# Mutational analysis of a minibinder against an Arc family DNA-binding protein

The target is an Arc family DNA-binding protein from *Stenotrophomonas*, or possibly a single domain of it. The site considered here is largely helical and presents both nonpolar and charged side chains.

Target sequence: MAKKTETRPATASINPFGLRMQPELRERLEASAALSGRSLNAEIVQRLEASFGHNKRTAFELLRRTIEVVTSTEASLQRMRSDIESYQSGDKAPLAWLTAPGQPQEDKKVLDAARQVLDLIEKDLVKARSFVPVLIEATKSGGPVPEEIYSFLAQA

Starting minibinder, 68 residues: MSIKELMEVLEENPEFKDLSSKEKRKVLRKLFRMLRKNIKDNPRLYKIYSKLFKEFDEMMEEEEEEEE

Backbone model:
């Protein structure tokens, strides 16, 4: 028996089911419902419905930010590596603001350390790139965005 | 990344590991000056690494106080 997606009926016509929640959460929902002038049921339903829309918007925003971070990081890495490469081949102008004239051994130590840190930044870039397919899927489905992605981008 | 992760990477290099504390701070100050310049010129990266810069500043202040 094929059935069309139901139109959105009033909740009073739908069979109820039990939902257990901690008393503290119930109190917060009751307080919020009172402030907004809605029944407890309406408050909960609105929050659940909004969660799917919120997740899609959030995932899209995180996707946009992730793409910007990936693109910007790639550009910064390429520039920094090119500047170091130029220094080592004799063109010190790109890093003249950083290096001290007459102290080539100190400059070498700084640039060697910079290469190591650029490798660490590349690791972050690979990780950020791996979030893109996950965020695309969450943007389509409204499913939750993994906490790892929030943690990574919240540091921005 | 955190300041701890960055220091672990740098300490794997014997040329950095064997430096005195004063020499390590000098290298780190110049390294972070380079990183800040490149990230400030790219504001999209700033928030990702701003915690790292804060941790670095706190570490450098603490070490300078210990020298007194």
């Amino acid at each position: 028996m094929a059935k069309k997606t139901e139109t959105r009926p009033a909740t009073a016509s739908i069979n109820p089911f039990g939902l257990r929640m901690q008393p503290e959460l119930r109190e917060r929902l009751e307080a919020s419902a009172a402030l907004s002038g809605r029944s407890l049921n309406a408050e909960i339903v609105q929050r659940l419905e909004a969660s799917f829309g919120h997740n899609k918007r959030t995932a899209f925003e995180l996707l946009r930010r992730t793409i910007e971070v990936v693109t910007s990081t790639e550009a910064s890495l390429q520039r920094m590596r090119s500047d170091i490469e130029s220094y080592q081949s004799g063109d010190k102008a790109p890093l003249a603001w950083l290096t001290a004239p007459g102290q080539p051994q100190e400059d070498k130590k700084v640039l060697d350390a910079a290469r190591q840190v650029l490798d660490l930044i590349e690791k972050d870039l690979v990780k950020a790139r791996s979030f893109v397919p996950v965020l695309i899927e969450a943007t389509k489905s409204g499913g939750p965005v993994p906490e790892e992605i929030y943690s990574f981008l919240a540091q921005a | 990344m955190s300041i701890k992760e960055l220091m672990e990477v740098l300490e794997e290099n014997p040329e950095f590991k064997d430096l005195s504390s004063k020499e390590k701070r000098k290298v780190l100050r110049k390294l972070f000056r380079m990183l800040r310049k490149n990230i400030k010129d790219n504001p999209r990266l700033y928030k990702i690494y701003s915690k790292l810069f804060k941790e670095f500043d706190e570490m450098m202040e603490e070490e300078e106080e210990e020298e007194e």

Every structure and binding outcome below is computed, and none is measured. Each round mutates the best design so far, and mutated residues always belong to the binder.

## Round 1. Leu45 to Val

Leu45, in the binder's fourth helix, has no assignable contacts because the starting design cannot be placed reliably on the target. Checked in silico, valine looks like a large upgrade and is carried forward. The binder now adopts a defined pose, with Val45 against target Ser72. The shorter side chain may let the helices approach more closely.

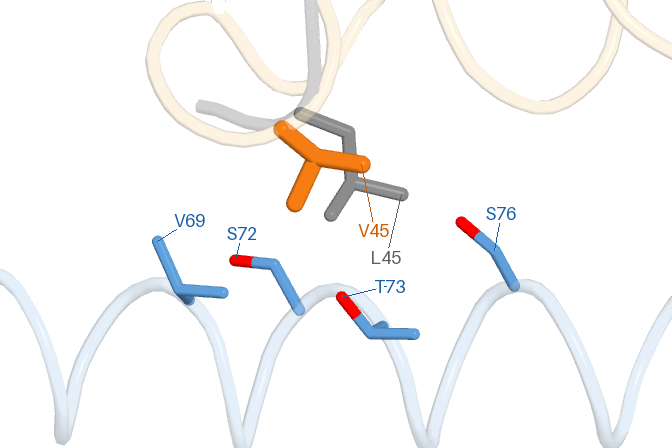
Leu45 to Val, with the old side chain in gray, the new one in orange and target Val69, Ser72, Thr73 and Ser76 in blue. Here and below, any dashes link polar atoms that lie close in one sampled model; the text follows the consensus of the predictions, so the two can differ.

## Round 2. Glu5 to Trp and Glu15 to Gln

Glu5, in the first helix, grazes target Leu120, while Glu15, in the second, forms a salt bridge with target Lys108 near the like-charged Asp112. One would expect this variant to bind far more weakly than the best design so far, and it is discarded. No reliable pose remains, and the two mutations' effects cannot be separated here.

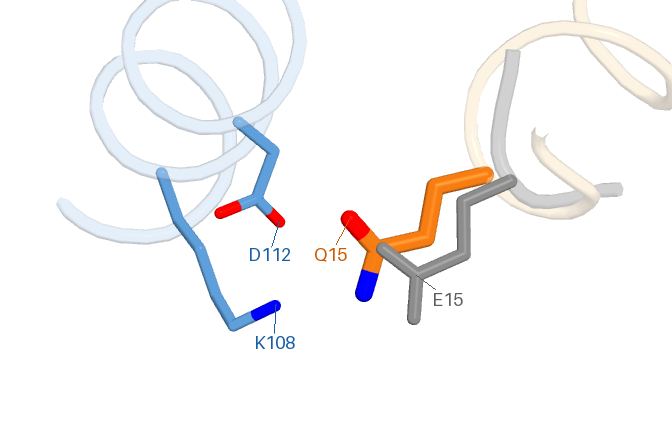
Glu15 to Gln, superimposed on the earlier pose beside target Lys108 and Asp112.

## Round 3. Asn38 to Ser and Lys47 to Ile

Asn38, in the third helix, makes backbone hydrogen bonds with target Ser76 and Arg79 and touches Met80. Lys47, in the fourth, rests on target Ala156. The predicted effect on binding is a large reduction, so neither mutation is kept. The binder's placement becomes uncertain. Serine may be too short to replace asparagine, although either mutation could be responsible.

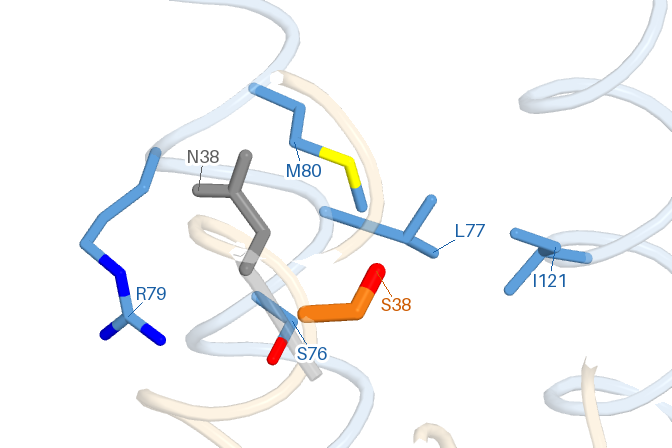
Asn38 to Ser, superimposed on the earlier pose near target Ser76, Arg79 and Met80.

## Round 4. Val9 to Leu and Arg33 to Lys

Val9, in the first helix, contacts target Leu120 and makes a backbone hydrogen bond with Gln116. Arg33, in the third, lies against target Trp97. In the models, the pair looks like a severe downgrade and is dropped. Both mutations are conservative, yet no dependable pose survives, leaving no contacts to explain the loss.

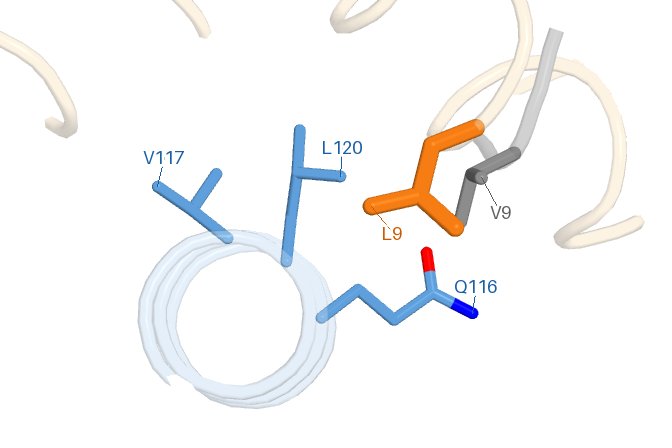
Val9 to Leu, with target Gln116, Val117 and Leu120.

## Round 5. Glu23 to Gln and Arg44 to Ile

Glu23, in the third helix, only brushes target Lys109. Arg44, in the fourth, forms a salt bridge with target Glu68 but also lies against the positive Arg65. This variant is expected to bind more weakly and is not retained.

Ile44 touches target Glu68, Val69 and Ser72, and among other shifts, binder Met34 loses target Leu98. A nonpolar residue may suit the charged surroundings of position 44 poorly, but its effect is not isolated.

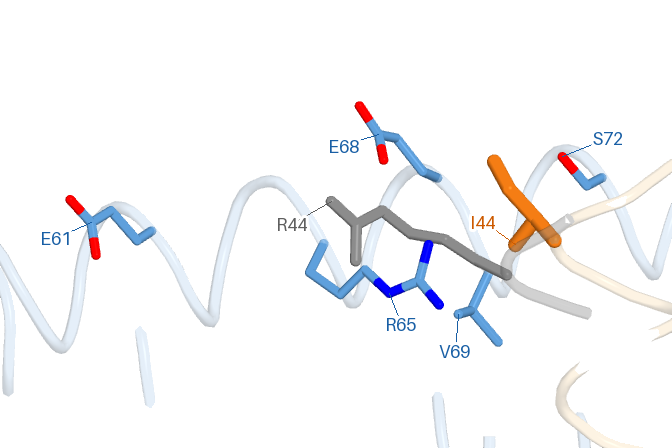
Arg44 to Ile, with target Arg65, Glu68, Val69 and Ser72.

## Round 6. Met34 to Phe and Lys47 to Arg

Met34, in the third helix, sits among target Met80, Ile84, Trp97 and Leu98, while Lys47 touches target Ala156. The computed effect on binding is a large improvement, and both mutations join Val45 in the best design so far.

Phe34 keeps the methionine's partners and also reaches target Leu95 and Ala114, whereas Arg47 simply remains on Ala156. Elsewhere, binder Val45 gains target Thr73 and binder Asn38 loses its backbone hydrogen bonds. The aromatic ring plausibly fills a hydrophobic pocket more completely, although neither mutation is tested alone.

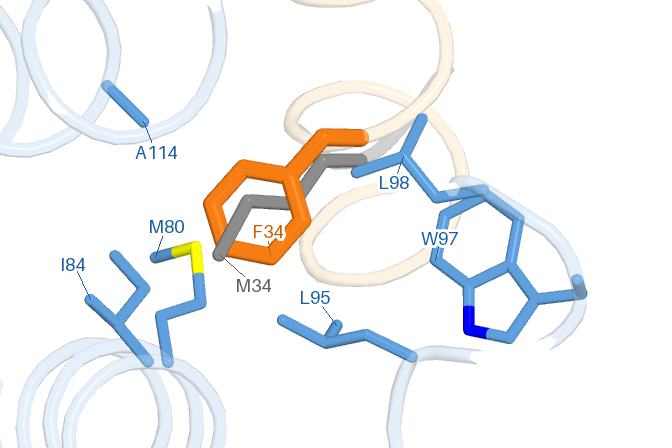
Met34 to Phe, with target Met80, Ile84, Leu95, Trp97, Leu98 and Ala114.

## Round 7. Leu10 to Phe and Lys37 to Val

Leu10, in the first helix, contacts target Ala113 and Gln116, and Lys37, in the third, lies on target Trp97. Assessed computationally, the pair appears to be a large downgrade and is rejected. Val37 still touches Trp97, but Phe10 finds no stable partner, and binder Leu6 and Leu31 both lose target Val117. The ring may disturb neighbouring packing, though Val37 could also contribute.

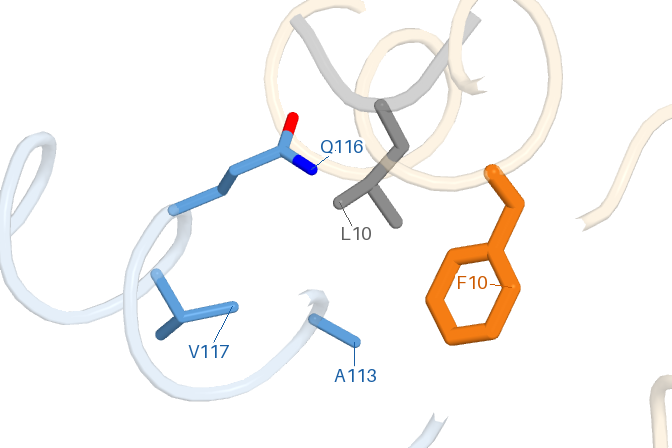
Leu10 to Phe, with target Ala113, Gln116 and Val117.

## Round 8. Leu31 to Tyr

Leu31, in the third helix, fits against target Ala113, Ala114 and Val117. One would expect the tyrosine variant to bind much more weakly, so leucine stays. The complex no longer has a credible arrangement, suggesting that this close nonpolar surface cannot accommodate a larger ring bearing a hydroxyl.

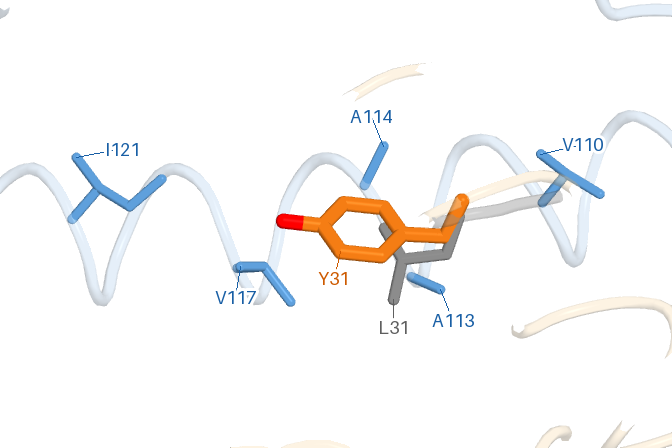
Leu31 to Tyr, with target Ala113, Ala114 and Val117.

## Round 9. Ile39 to Gln

Ile39, in the third helix, makes only marginal contact with target Ile121. The predicted effect of glutamine is a large reduction in binding, and it is set aside. Gln39 has no persistent target contact, binder Val45 loses target Thr73, and binder Tyr49 loses its hydrogen bond to target Asp124. Isoleucine may therefore help position the fourth helix from within the binder.

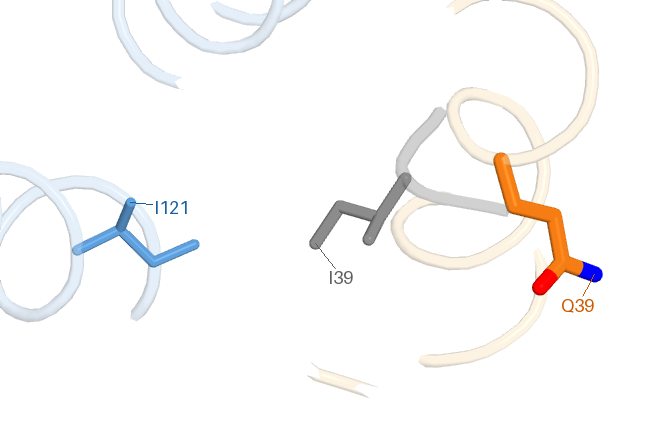
Ile39 to Gln, with target Ile121.

## Round 10. Phe34 to Gln

Phe34 occupies the pocket lined by target Met80, Ile84, Leu95, Trp97, Leu98 and Ala114. In silico, glutamine looks like a major downgrade, and phenylalanine is retained. The variant cannot be placed with confidence, probably because a polar amide is costly to bury and replaces little of the ring's packing.

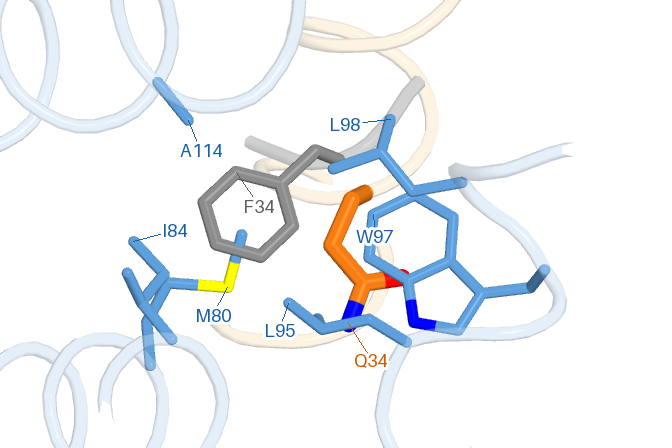
Phe34 to Gln, with target Met80, Ile84, Leu95, Trp97, Leu98 and Ala114.

## Round 11. Arg44 to Lys

Arg44 lies against target Glu68 and forms a salt bridge with it. The lysine variant is expected to bind about as tightly as the best design so far, which stays unchanged. Lys44 touches Glu68 without the salt bridge, suggesting that this particular ion pair contributes little.

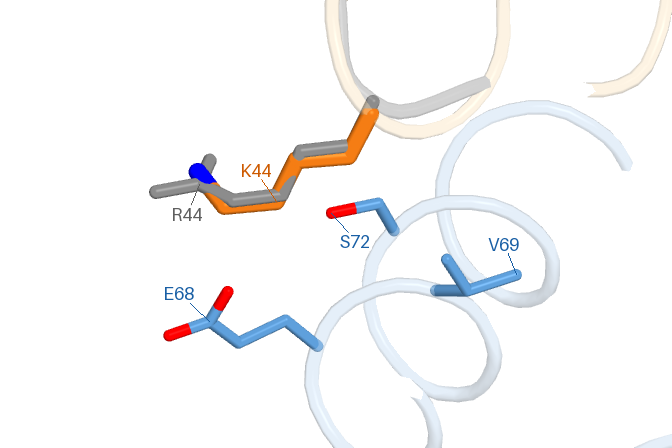
Arg44 to Lys, with target Glu68, Val69 and Ser72.

## Round 12. Leu35 to Phe

Leu35, in the third helix, rests on target Val117. The modelled effect of phenylalanine is reduced binding, so it is not adopted. Phe35 additionally reaches target Met80 and Ile121, while binder Arg44 and Arg47 now lie near the like-charged target Arg65. Crowding or repulsion may outweigh the added contacts.

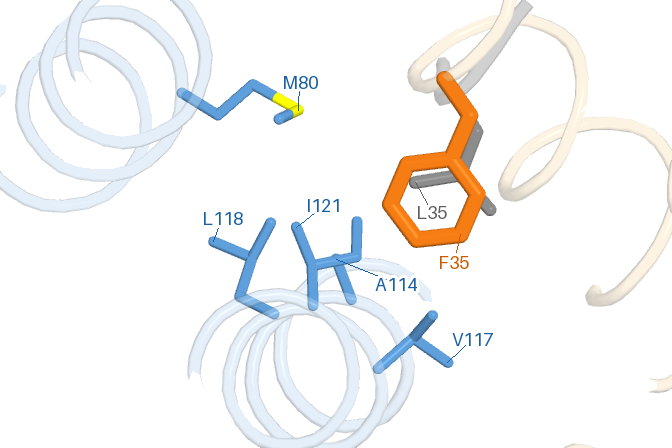
Leu35 to Phe, with target Met80, Val117 and Ile121.

## Round 13. Leu35 to Phe and Tyr49 to Phe

Leu35 contacts target Val117, while Tyr49, in the fourth helix, touches target Ile121 and hydrogen bonds to Asp124. By computation, the pair looks like a large downgrade and is discarded.

Phe35 meets target Met80, Val117 and Leu118, and binder Leu31 loses Val117. Phe49 keeps Ile121 but cannot form the hydrogen bond. Because this variant fares worse than Phe35 alone, the tyrosine hydroxyl probably matters, at least in this background.

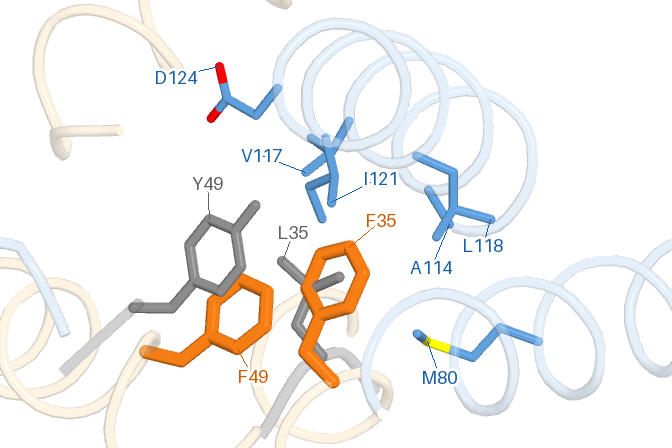
Leu35 to Phe and Tyr49 to Phe, with target Met80, Val117, Leu118, Ile121 and Asp124.

## Round 14. Val27 to Trp

Val27, in the third helix, sits against target Lys109 and Val110. One would expect tryptophan to weaken binding, and valine is kept. Trp27 retains both partners, reaches target Ala113 and hydrogen bonds to Glu106. However, binder Leu10 loses target Ala113 and Gln116, and binder Val9 loses its backbone hydrogen bond, so the bulky indole may displace the first helix.

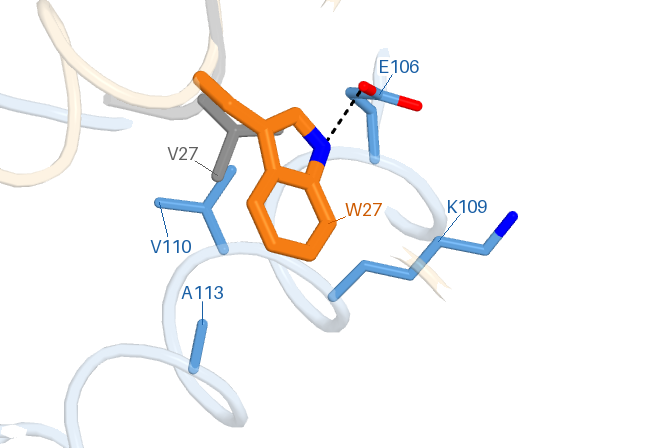
Val27 to Trp, with target Glu106, Lys109, Val110 and Ala113.

## Round 15. Glu15 to Ile

Glu15 pairs with target Lys108 while lying near target Asp112. The predicted effect of isoleucine on binding is roughly neutral, and it is not carried forward. Ile15 only skims target Lys109 and Asp112, while binder Asn13 gains a hydrogen bond to Asp112. Losing an attraction and a repulsion together may leave little net change.

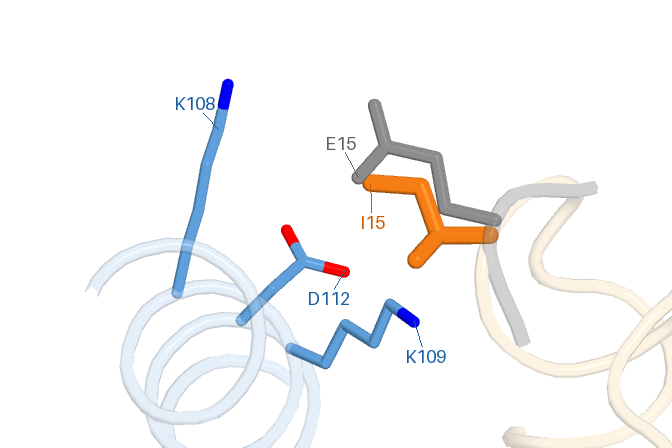
Glu15 to Ile, with target Lys108, Lys109 and Asp112.

## Round 16. Lys30 to Glu

Lys30, in the third helix, lies across target Leu98 and Val110. Checked in silico, the charge reversal looks like a large downgrade and is rejected. Glu30 keeps only Val110, binder Phe34 loses Leu98, and binder Lys37 loses target Trp97. The shorter, acidic side chain may pack less well and be repelled by target Glu106 and Asp107.

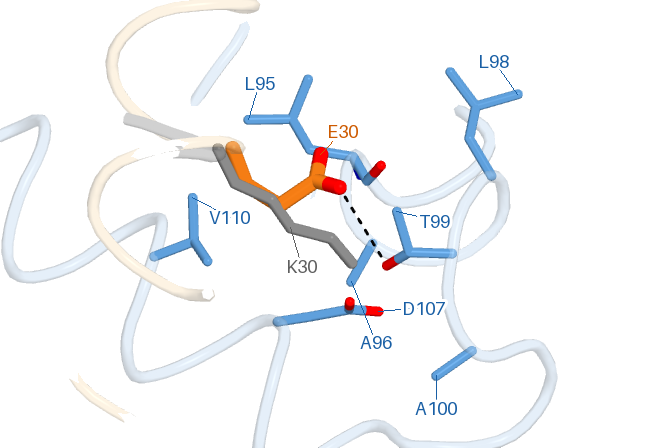
Lys30 to Glu, with target Leu98, Asp107 and Val110.

## Round 17. Arg44 to Glu

Arg44 contacts target Glu68 through packing and a salt bridge. The glutamate variant is expected to bind more tightly than the best design so far and is adopted. Glu44 still touches Glu68 but forms its salt bridge with target Arg65, and binder Asn38 regains a backbone hydrogen bond to target Ser76. Since lysine is neutral here, Arg65 seems the more useful partner in this mixed-charge patch.

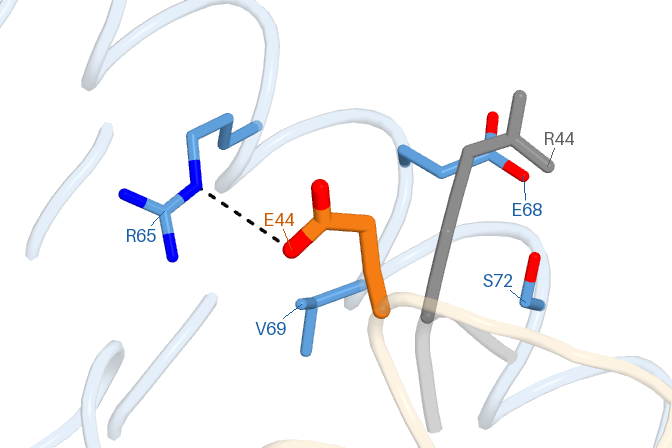
Arg44 to Glu, with target Arg65, Glu68, Val69 and Ser72.

## What the target asks of a binder

The overall best design combines Met34 to Phe, Arg44 to Glu, Leu45 to Val and Lys47 to Arg. Its interface is confidently modelled, and its predicted binding is far better than that of the starting design.

Final sequence: MSIKELMEVLEENPEFKDLSSKEKRKVLRKLFRFLRKNIKDNPEVYRIYSKLFKEFDEMMEEEEEEEE

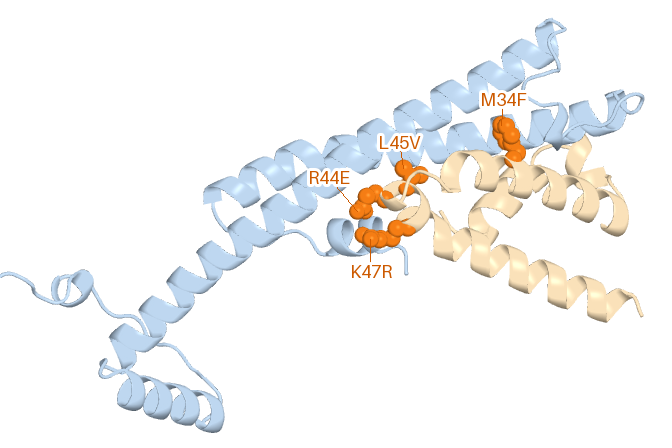
The final complex, with the target in pale blue, the binder in pale orange and side chains that differ from the start as orange spheres.

The predictions favor a hydrophobic centre on the binder's third helix, with Phe34 in the pocket around target Met80 and Trp97, and Leu31 and Leu35 against target Val117. Beside this centre, they favor a compact Val27, a long, positive Lys30 and a nonpolar Ile39, while Val9 and Leu10 cover the target helix around Gln116. On the fourth helix, they favor a small Val45 against target Ser72, an acidic Glu44 facing target Arg65 and, probably, the Tyr49 hydroxyl directed at target Asp124.

The models disfavor aromatic bulk at binder positions 27, 31 and 35, polar amides at 34 and 39, and negative charge at 30, whereas the salt bridge at 15 appears dispensable. Additional contacts do not by themselves improve predicted binding: a larger side chain seems useful only where the target has room for it.